# Fitting an antibody to the cysteine loop of an HMA domain

How does an antibody grip a surface with so few large side chains? This site, on an HMA domain-containing protein from Flavobacteriaceae, centres on serine, cysteines and glycines where a loop meets a helix, with lysines around the rim.

Target sequence: MTHTYNLKGMSCGGCKASVEKYLGQVNNVTKVVANVQKAEVEITMNSHVATETLKKALPEKYTLSEV

Starting antibody Fv: VH: QVQLVESGGGVVQPGRSLRLSCAASGFTSSDSIMHWVRQAPGKGLEWVALITVEGDEKYYADSVKGRFTISRDNSKNTVYLQVNTLRAEDTALYYCARDDYDDDDSDSDYFEYWGQGTLVTVSS VL: QSVLTQPPSVSAAPGQMVTISCSGSSSNIGLFGASWYQHLPGTAPKLLIYDNNKRPSGIPDRFSGSKSGTSVTLGITGLQTGDEADYYCGTDDDSGSAQVFGGGTKLTVL

The two are predicted to dock like this:
Amino acid sequence: MTHTYNLKGMSCGGCKASVEKYLGQVNNVTKVVANVQKAEVEITMNSHVATETLKKALPEKYTLSEV
Amino acid sequence: QVQLVESGGGVVQPGRSLRLSCAASGFTSSDSIMHWVRQAPGKGLEWVALITVEGDEKYYADSVKGRFTISRDNSKNTVYLQVNTLRAEDTALYYCARDDYDDDDSDSDYFEYWGQGTLVTVSS
Amino acid sequence: QSVLTQPPSVSAAPGQMVTISCSGSSSNIGLFGASWYQHLPGTAPKLLIYDNNKRPSGIPDRFSGSKSGTSVTLGITGLQTGDEADYYCGTDDDSGSAQVFGGGTKLTVL
């Protein structure tokens, strides 16, 4: 299952790698693709992960929200 | 050929304001994240501010937050830095630089293209 | 005080080699690629290395870069008097500023 989220706070071009690392460490997350230009992240899960769990995995500078 | 040309620097008293300009040519500046970087006399490079591509998000170094504003005018292919409430420690050569990060080719931000710099001197 | 730590100066004779270190943290070099800039007085900084070890077009291969943990190193071989300059490392940062630079290293070729 792949879900797209809004992600504010990607203040650098390299923030893609940072976001992908943090979210990729969450249990049941199998793929993360951040897009800095769109302020979005696509997250693939092998079972449901609550949005609040994803938010807690990110540093405070990032604001994740449902589309 | 990519070129960046800064202007608008000068000698001003503390508490005054200037608007710095960075005129871009050879590329569309609104397609790139654009930065200001400064160097105080006898000091190293210090990142100051950036403006993103979509949504025009703006980020500032702690040393300038609340005093400086980055902006751009896409019809003029120009990026601005409004520098308000200037202090002696803001004396520096101000460069603009293009962020050459590419989602497909790069793992990090880097700056291949810089302007020549515009000098701001804050003096009583 | 710089977020990234570089030695203030290094020196070597023409034809020899030097390395310049740049020490960061898990919030910058530990997460992101680093770049190196040569800065001659009166000119804009010149990109030498990006993504830790990649050279842009026109940079000779006697300039090299490497990364170990939270540190990166610039290597310069076959030193020339024209290499006398200040050298800065730079990278993204995830904890504060969007971008951070080292304090710079002055290279003297004797």

All structures and binding effects here are computational predictions, with no experimental measurements behind them. Antibody residues are marked HC (heavy chain) or LC (light chain), and unmarked residues belong to the target. Numbering is sequential along each chain. Each variant builds on the incumbent, the best design so far.

## HC p.Tyr101Phe and LC p.Leu31Phe

Q: HC Tyr101 in CDR-H3 rests on Gly13, and LC Leu31 in CDR-L1 on Lys21. If both become phenylalanine, does the predicted hold change?

A: Not really, so the incumbent stays. HC Phe101 adds Lys16 and Val36, while LC Phe31 keeps Lys21. The wider contact brings no evident benefit.

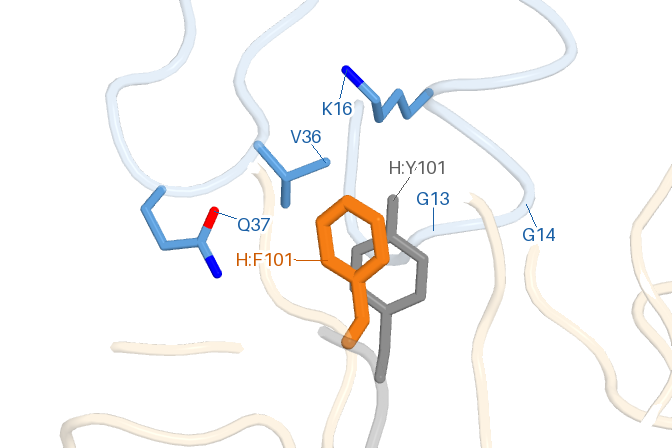
HC p.Tyr101Phe near Gly13, Lys16 and Val36, with the old side chain gray, the new one orange and target residues blue. These views use one predicted model apiece and draw its polar contacts as dashes; some don't hold up in repeat predictions, and the text doesn't count them.

## HC p.Leu50Phe and LC p.Phe32Pro

Q: HC Leu50 in CDR-H2 grazes Ser11, while LC Phe32 in CDR-L1 covers Gly14 and Ser18. Quick check on phenylalanine and proline, respectively: gain, loss or wash?

A: A predicted wash, and neither is kept. HC Phe50 settles against Ser11, but LC Pro32 only brushes Gly14 and Ala17, so the effects may cancel.

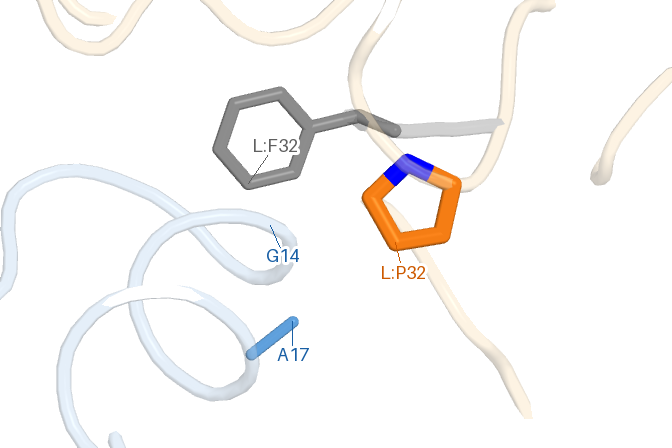
LC p.Phe32Pro near Gly14 and Ala17, with the old binder overlaid on the new pose.

## HC p.Tyr101Thr and LC p.Asp92Asn

Q: HC Tyr101 contacts Gly13, and LC Asp92 in CDR-L3 contacts Cys12. With threonine and asparagine there, does predicted binding match, exceed or fall short of the incumbent's?

A: It falls short, and no reliable pose emerges. Losing either the ring or the charge could be responsible.

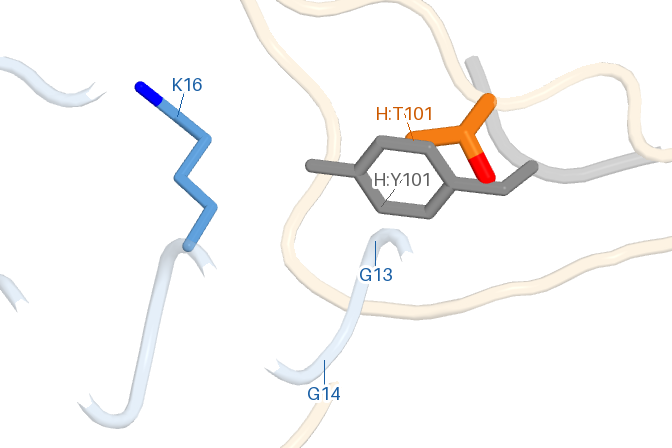
HC p.Tyr101Thr near Gly13, Gly14 and Lys16.

## HC p.Asp107Phe and LC p.Phe32Leu

Q: HC Asp107 in CDR-H3 skims Gly14, and LC Phe32 meets Gly14 and Ser18. Is a variant with phenylalanine and leucine there predicted to bind more tightly or loosely?

A: Neither, so the incumbent stands. HC Phe107 scarcely reaches Gly13, and LC Leu32 keeps only Gly14. The new ring apparently finds little to cover.

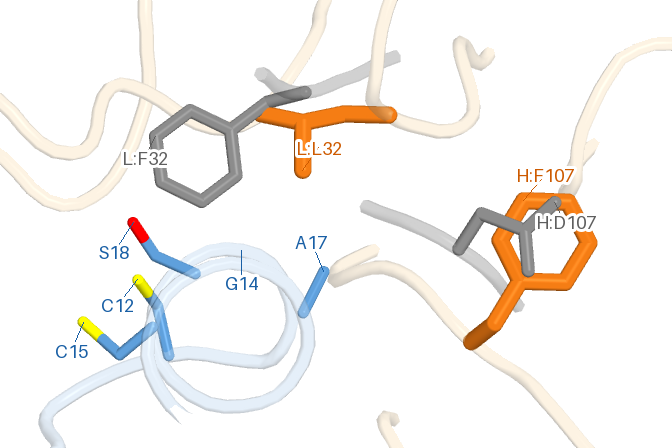
LC p.Phe32Leu and HC p.Asp107Phe with Cys12, Gly14 and Ser18.

## HC p.Ser108Met and LC p.Leu31Phe

Q: HC Ser108 in CDR-H3 grazes Gly14, and LC Leu31 leans on Lys21. Does swapping in methionine and phenylalanine alter the grip?

A: The predicted grip is about the same, and neither is kept. HC Met108 finds no lasting partner. LC Phe31 spans Ala17, Ser18 and Lys21, but LC Phe32 loses Ser18, perhaps an even trade.

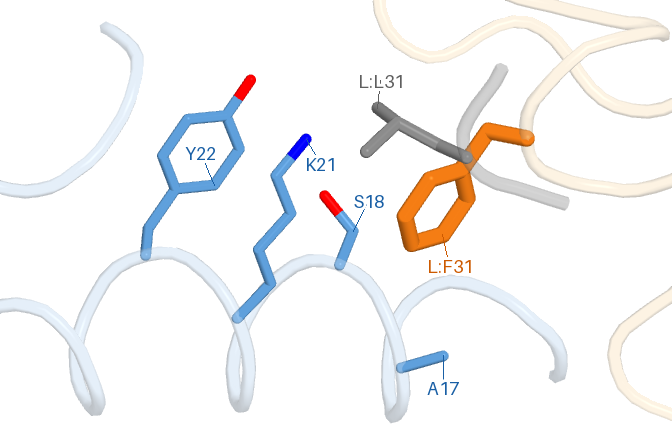
LC p.Leu31Phe beside Ala17, Ser18 and Lys21.

## HC p.Tyr59Ser

Q: HC Tyr59 in CDR-H2 lies against Ser11. Is shrinking it to serine a gain, a loss or a wash?

A: A computed wash, leaving the incumbent in place. Serine makes no steady contact, which suggests the tyrosine contributes little here.

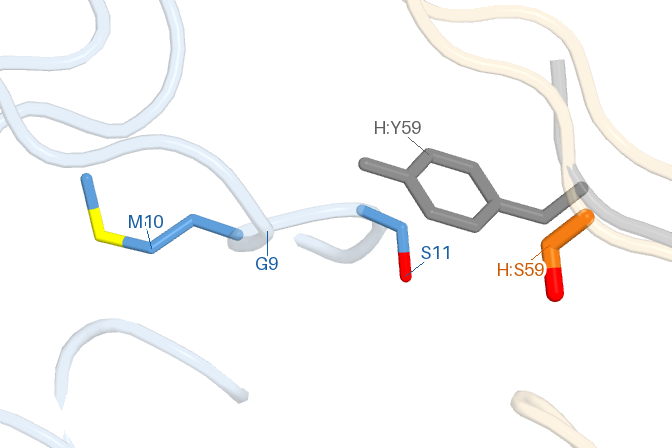
HC p.Tyr59Ser near Gly9, Met10 and Ser11.

## LC p.Leu31Phe and LC p.Asp92Tyr

Q: LC Leu31 touches Lys21, and LC Asp92 touches Cys12. With two aromatics instead, does the variant match, exceed or trail the incumbent?

A: Its predicted binding far exceeds the incumbent's, and both mutations carry forward. LC Tyr92 covers Cys12 and Cys15 and hydrogen-bonds to Lys61, while LC Phe31 spans Ala17, Ser18 and Lys21. A ring plausibly suits polarizable sulfur better than a carboxylate does. LC Phe31 brings no gain in its earlier pairings, which hints at the tyrosine without isolating it.

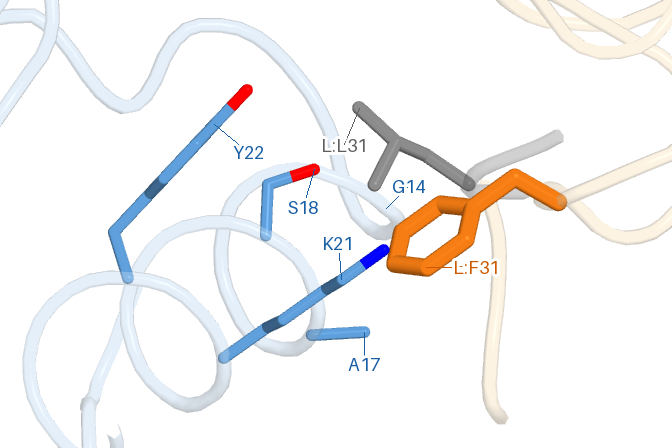
LC p.Leu31Phe with Gly14, Ala17, Ser18 and Lys21.

## HC p.Tyr101Glu and LC p.Phe31Leu

Q: HC Tyr101 now contacts Gly13 and Val36, with a backbone hydrogen bond to Gln37, and LC Phe31 lies on Ala17, Ser18 and Lys21. Do glutamate and leucine tighten or loosen predicted binding?

A: They loosen it greatly, leaving no dependable pose. Two packing rings disappear together, so the cause cannot be assigned to either.

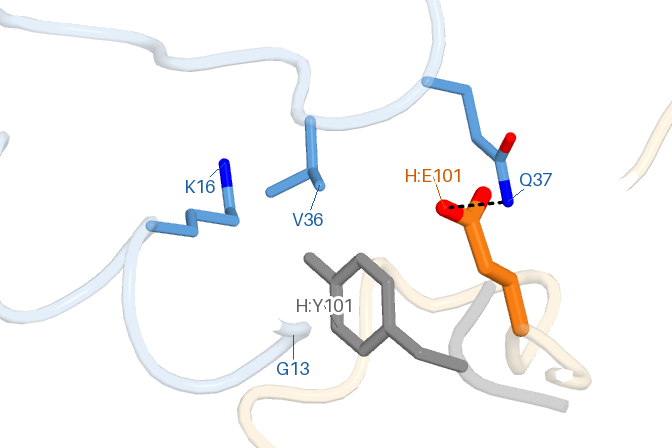
HC p.Tyr101Glu near Gly13, Val36 and Gln37.

## LC p.Asp94Ser

Q: LC Asp94 in CDR-L3 forms a salt bridge with Lys61. If serine replaces it, does the antibody hold on any differently?

A: Yes, its predicted hold weakens. Serine keeps no stable contact, probably because it lacks the charge and reach to engage the lysine.

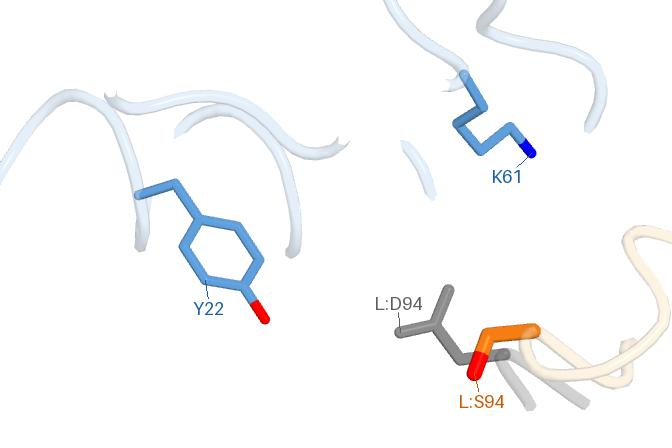
LC p.Asp94Ser with Tyr22 and Lys61.

## LC p.Ser97Thr

Q: LC Ser97 in CDR-L3 just reaches Lys61. Quick check on threonine: gain, loss or wash?

A: A large predicted loss, with no trustworthy pose. The extra methyl may crowd the loop, but so light a contact does not explain the result.

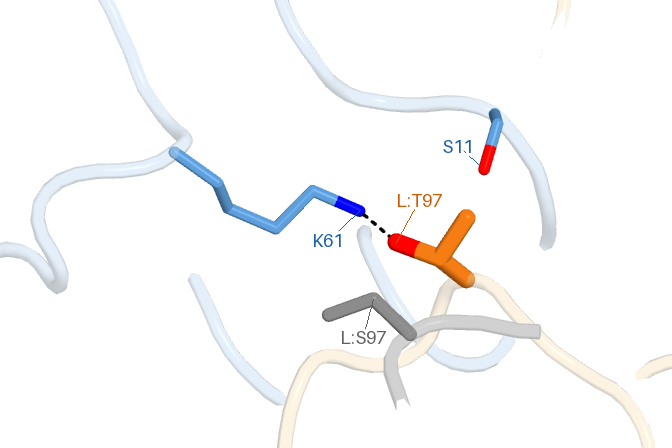
LC p.Ser97Thr near Ser11 and Lys61.

## LC p.Phe31Tyr

Q: LC Phe31 covers Ala17, Ser18 and Lys21. With a hydroxyl added, does predicted binding match, exceed or fall short of the incumbent's?

A: It falls short. The ring loses Ser18, and hydrogen bonds from LC Tyr92 to Lys61 and HC Asp103 to Asn35 vanish, though other contacts form. The hydroxyl may shift the whole fit.

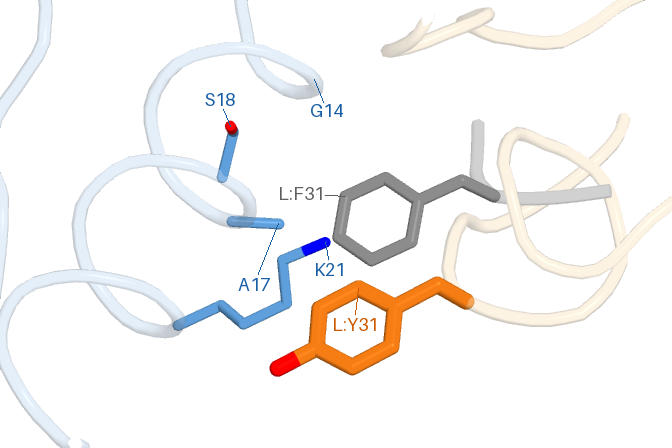
LC p.Phe31Tyr beside Ala17, Ser18 and Lys21.

## HC p.Glu57Tyr and LC p.Tyr92Asp

Q: HC Glu57 in CDR-H2 touches Lys8 and hydrogen-bonds to the Gly9 backbone, while LC Tyr92 engages Cys12, Cys15 and Lys61. Is a variant with tyrosine and aspartate there tighter or looser?

A: Far looser in the prediction, with no settled pose. This fits a role for the ring over the cysteines, although losing HC Glu57 could also matter.

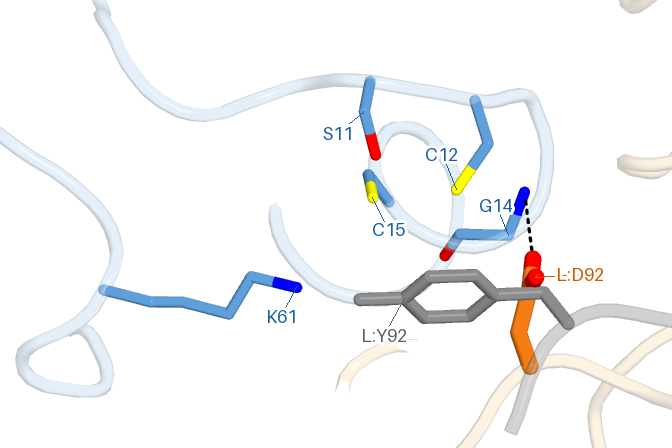
LC p.Tyr92Asp with Cys12, Cys15 and Lys61.

## HC p.Tyr59Arg and HC p.Tyr101Phe

Q: HC Tyr59 meets Ser11, and HC Tyr101 meets Gly13, Val36 and Gln37. If we swap in arginine and phenylalanine, does the hold change?

A: Yes, it is predicted to be far stronger, and this becomes the incumbent. HC Arg59 hydrogen-bonds to the Gly9 backbone, despite the like charge of nearby Lys61. HC Phe101 nestles among Cys12, Gly13, Lys16 and Val36. A long hydrogen-bond donor may suit exposed backbone, and a nonpolar ring the adjoining patch, but their shares are unresolved.

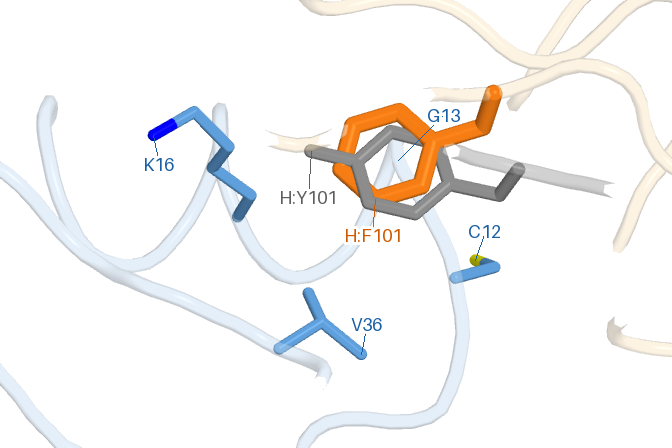
HC p.Tyr101Phe with Cys12, Gly13, Lys16 and Val36.

## HC p.Arg59Tyr and HC p.Asp109Ser

Q: HC Arg59 bonds to Gly9. HC Asp109 in CDR-H3 sits against Cys12 and Gly13 and hydrogen-bonds to the backbone of Gly13 and Gly14. Are tyrosine and serine there a gain, a loss or a wash?

A: A large computed loss. HC Tyr59 returns to Ser11, and HC Ser109 keeps only the Gly13 bond. Both give up backbone hydrogen bonds, so either could be responsible.

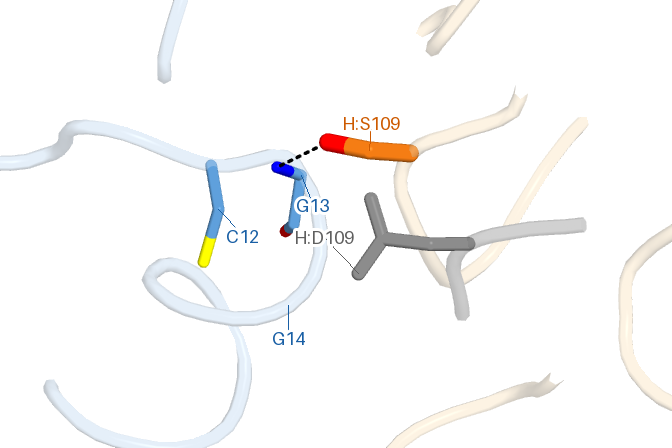
HC p.Asp109Ser beside Cys12, Gly13 and Gly14.

## HC p.Asp99Tyr

Q: HC Asp99 in CDR-H3 lightly brushes Cys12. With tyrosine, does predicted binding match, exceed or trail the incumbent's?

A: It trails by a wide margin, and the pose becomes uncertain. The contacts offer no explanation, though a bulky ring might distort the loop.

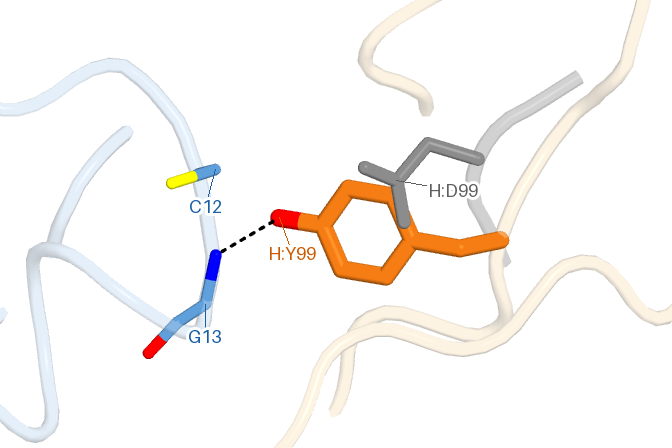
HC p.Asp99Tyr near Cys12 and Gly13.

## HC p.Leu50Asn

Q: HC Leu50 now presses against Ser11. Relative to the incumbent, is the asparagine variant a tighter or looser binder?

A: It is predicted to be tighter, and the mutation is kept. HC Asn50 hydrogen-bonds to both the backbone and side chain of Ser11. An amide likely satisfies this polar residue in a way that leucine and phenylalanine cannot.

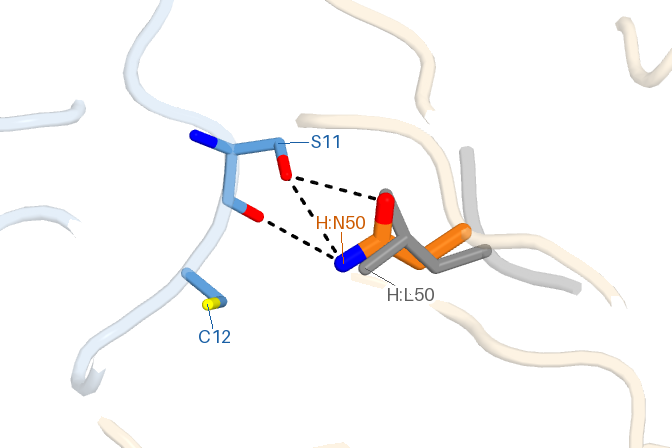
HC p.Leu50Asn with Ser11 and Cys12.

## The resulting design

The best design combines HC p.Leu50Asn, HC p.Tyr59Arg, HC p.Tyr101Phe, LC p.Leu31Phe and LC p.Asp92Tyr. Its predicted binding is far better than the starting antibody's, and its interface is modelled with confidence.

Final sequence: VH: QVQLVESGGGVVQPGRSLRLSCAASGFTSSDSIMHWVRQAPGKGLEWVANITVEGDEKRYADSVKGRFTISRDNSKNTVYLQVNTLRAEDTALYYCARDDFDDDDSDSDYFEYWGQGTLVTVSS VL: QSVLTQPPSVSAAPGQMVTISCSGSSSNIGFFGASWYQHLPGTAPKLLIYDNNKRPSGIPDRFSGSKSGTSVTLGITGLQTGDEADYYCGTYDDSGSAQVFGGGTKLTVL

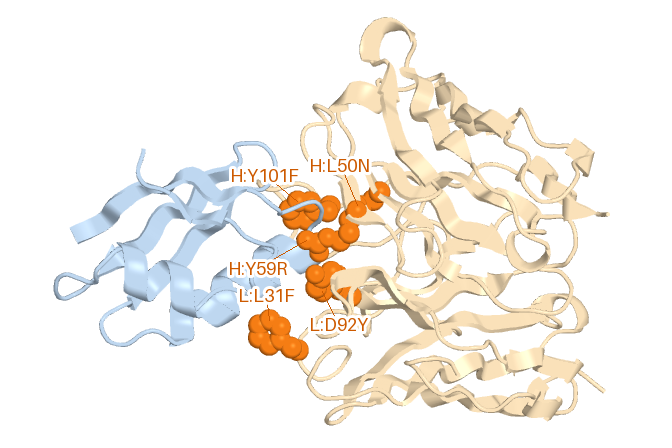
The whole complex, with the target pale blue, the antibody pale orange and mutated side chains as orange spheres.

## What this target wants

The predictions favor polar partners for the target's exposed loop and helix start: asparagine at HC 50 for Ser11, glutamate at HC 57 and arginine at HC 59 for the Gly9 backbone, and aspartate at HC 109 for the backbone of Gly13 and Gly14.

Around these they favor rings: tyrosine at LC 92 over the cysteines, phenylalanine at HC 101 against Gly13 and Val36, and phenylalanine at LC 31 along the helix. Most of these preferences come from paired mutations, so individual contributions remain uncertain. Aspartate at LC 94 suits the lysine rim, pairing with Lys61 earlier and Lys21 in the final model.

The predictions argue against removing that charge, adding a hydroxyl to LC Phe31, or enlarging LC Ser97 or HC Asp99. Even a residue that hardly touches the target can be costly to change.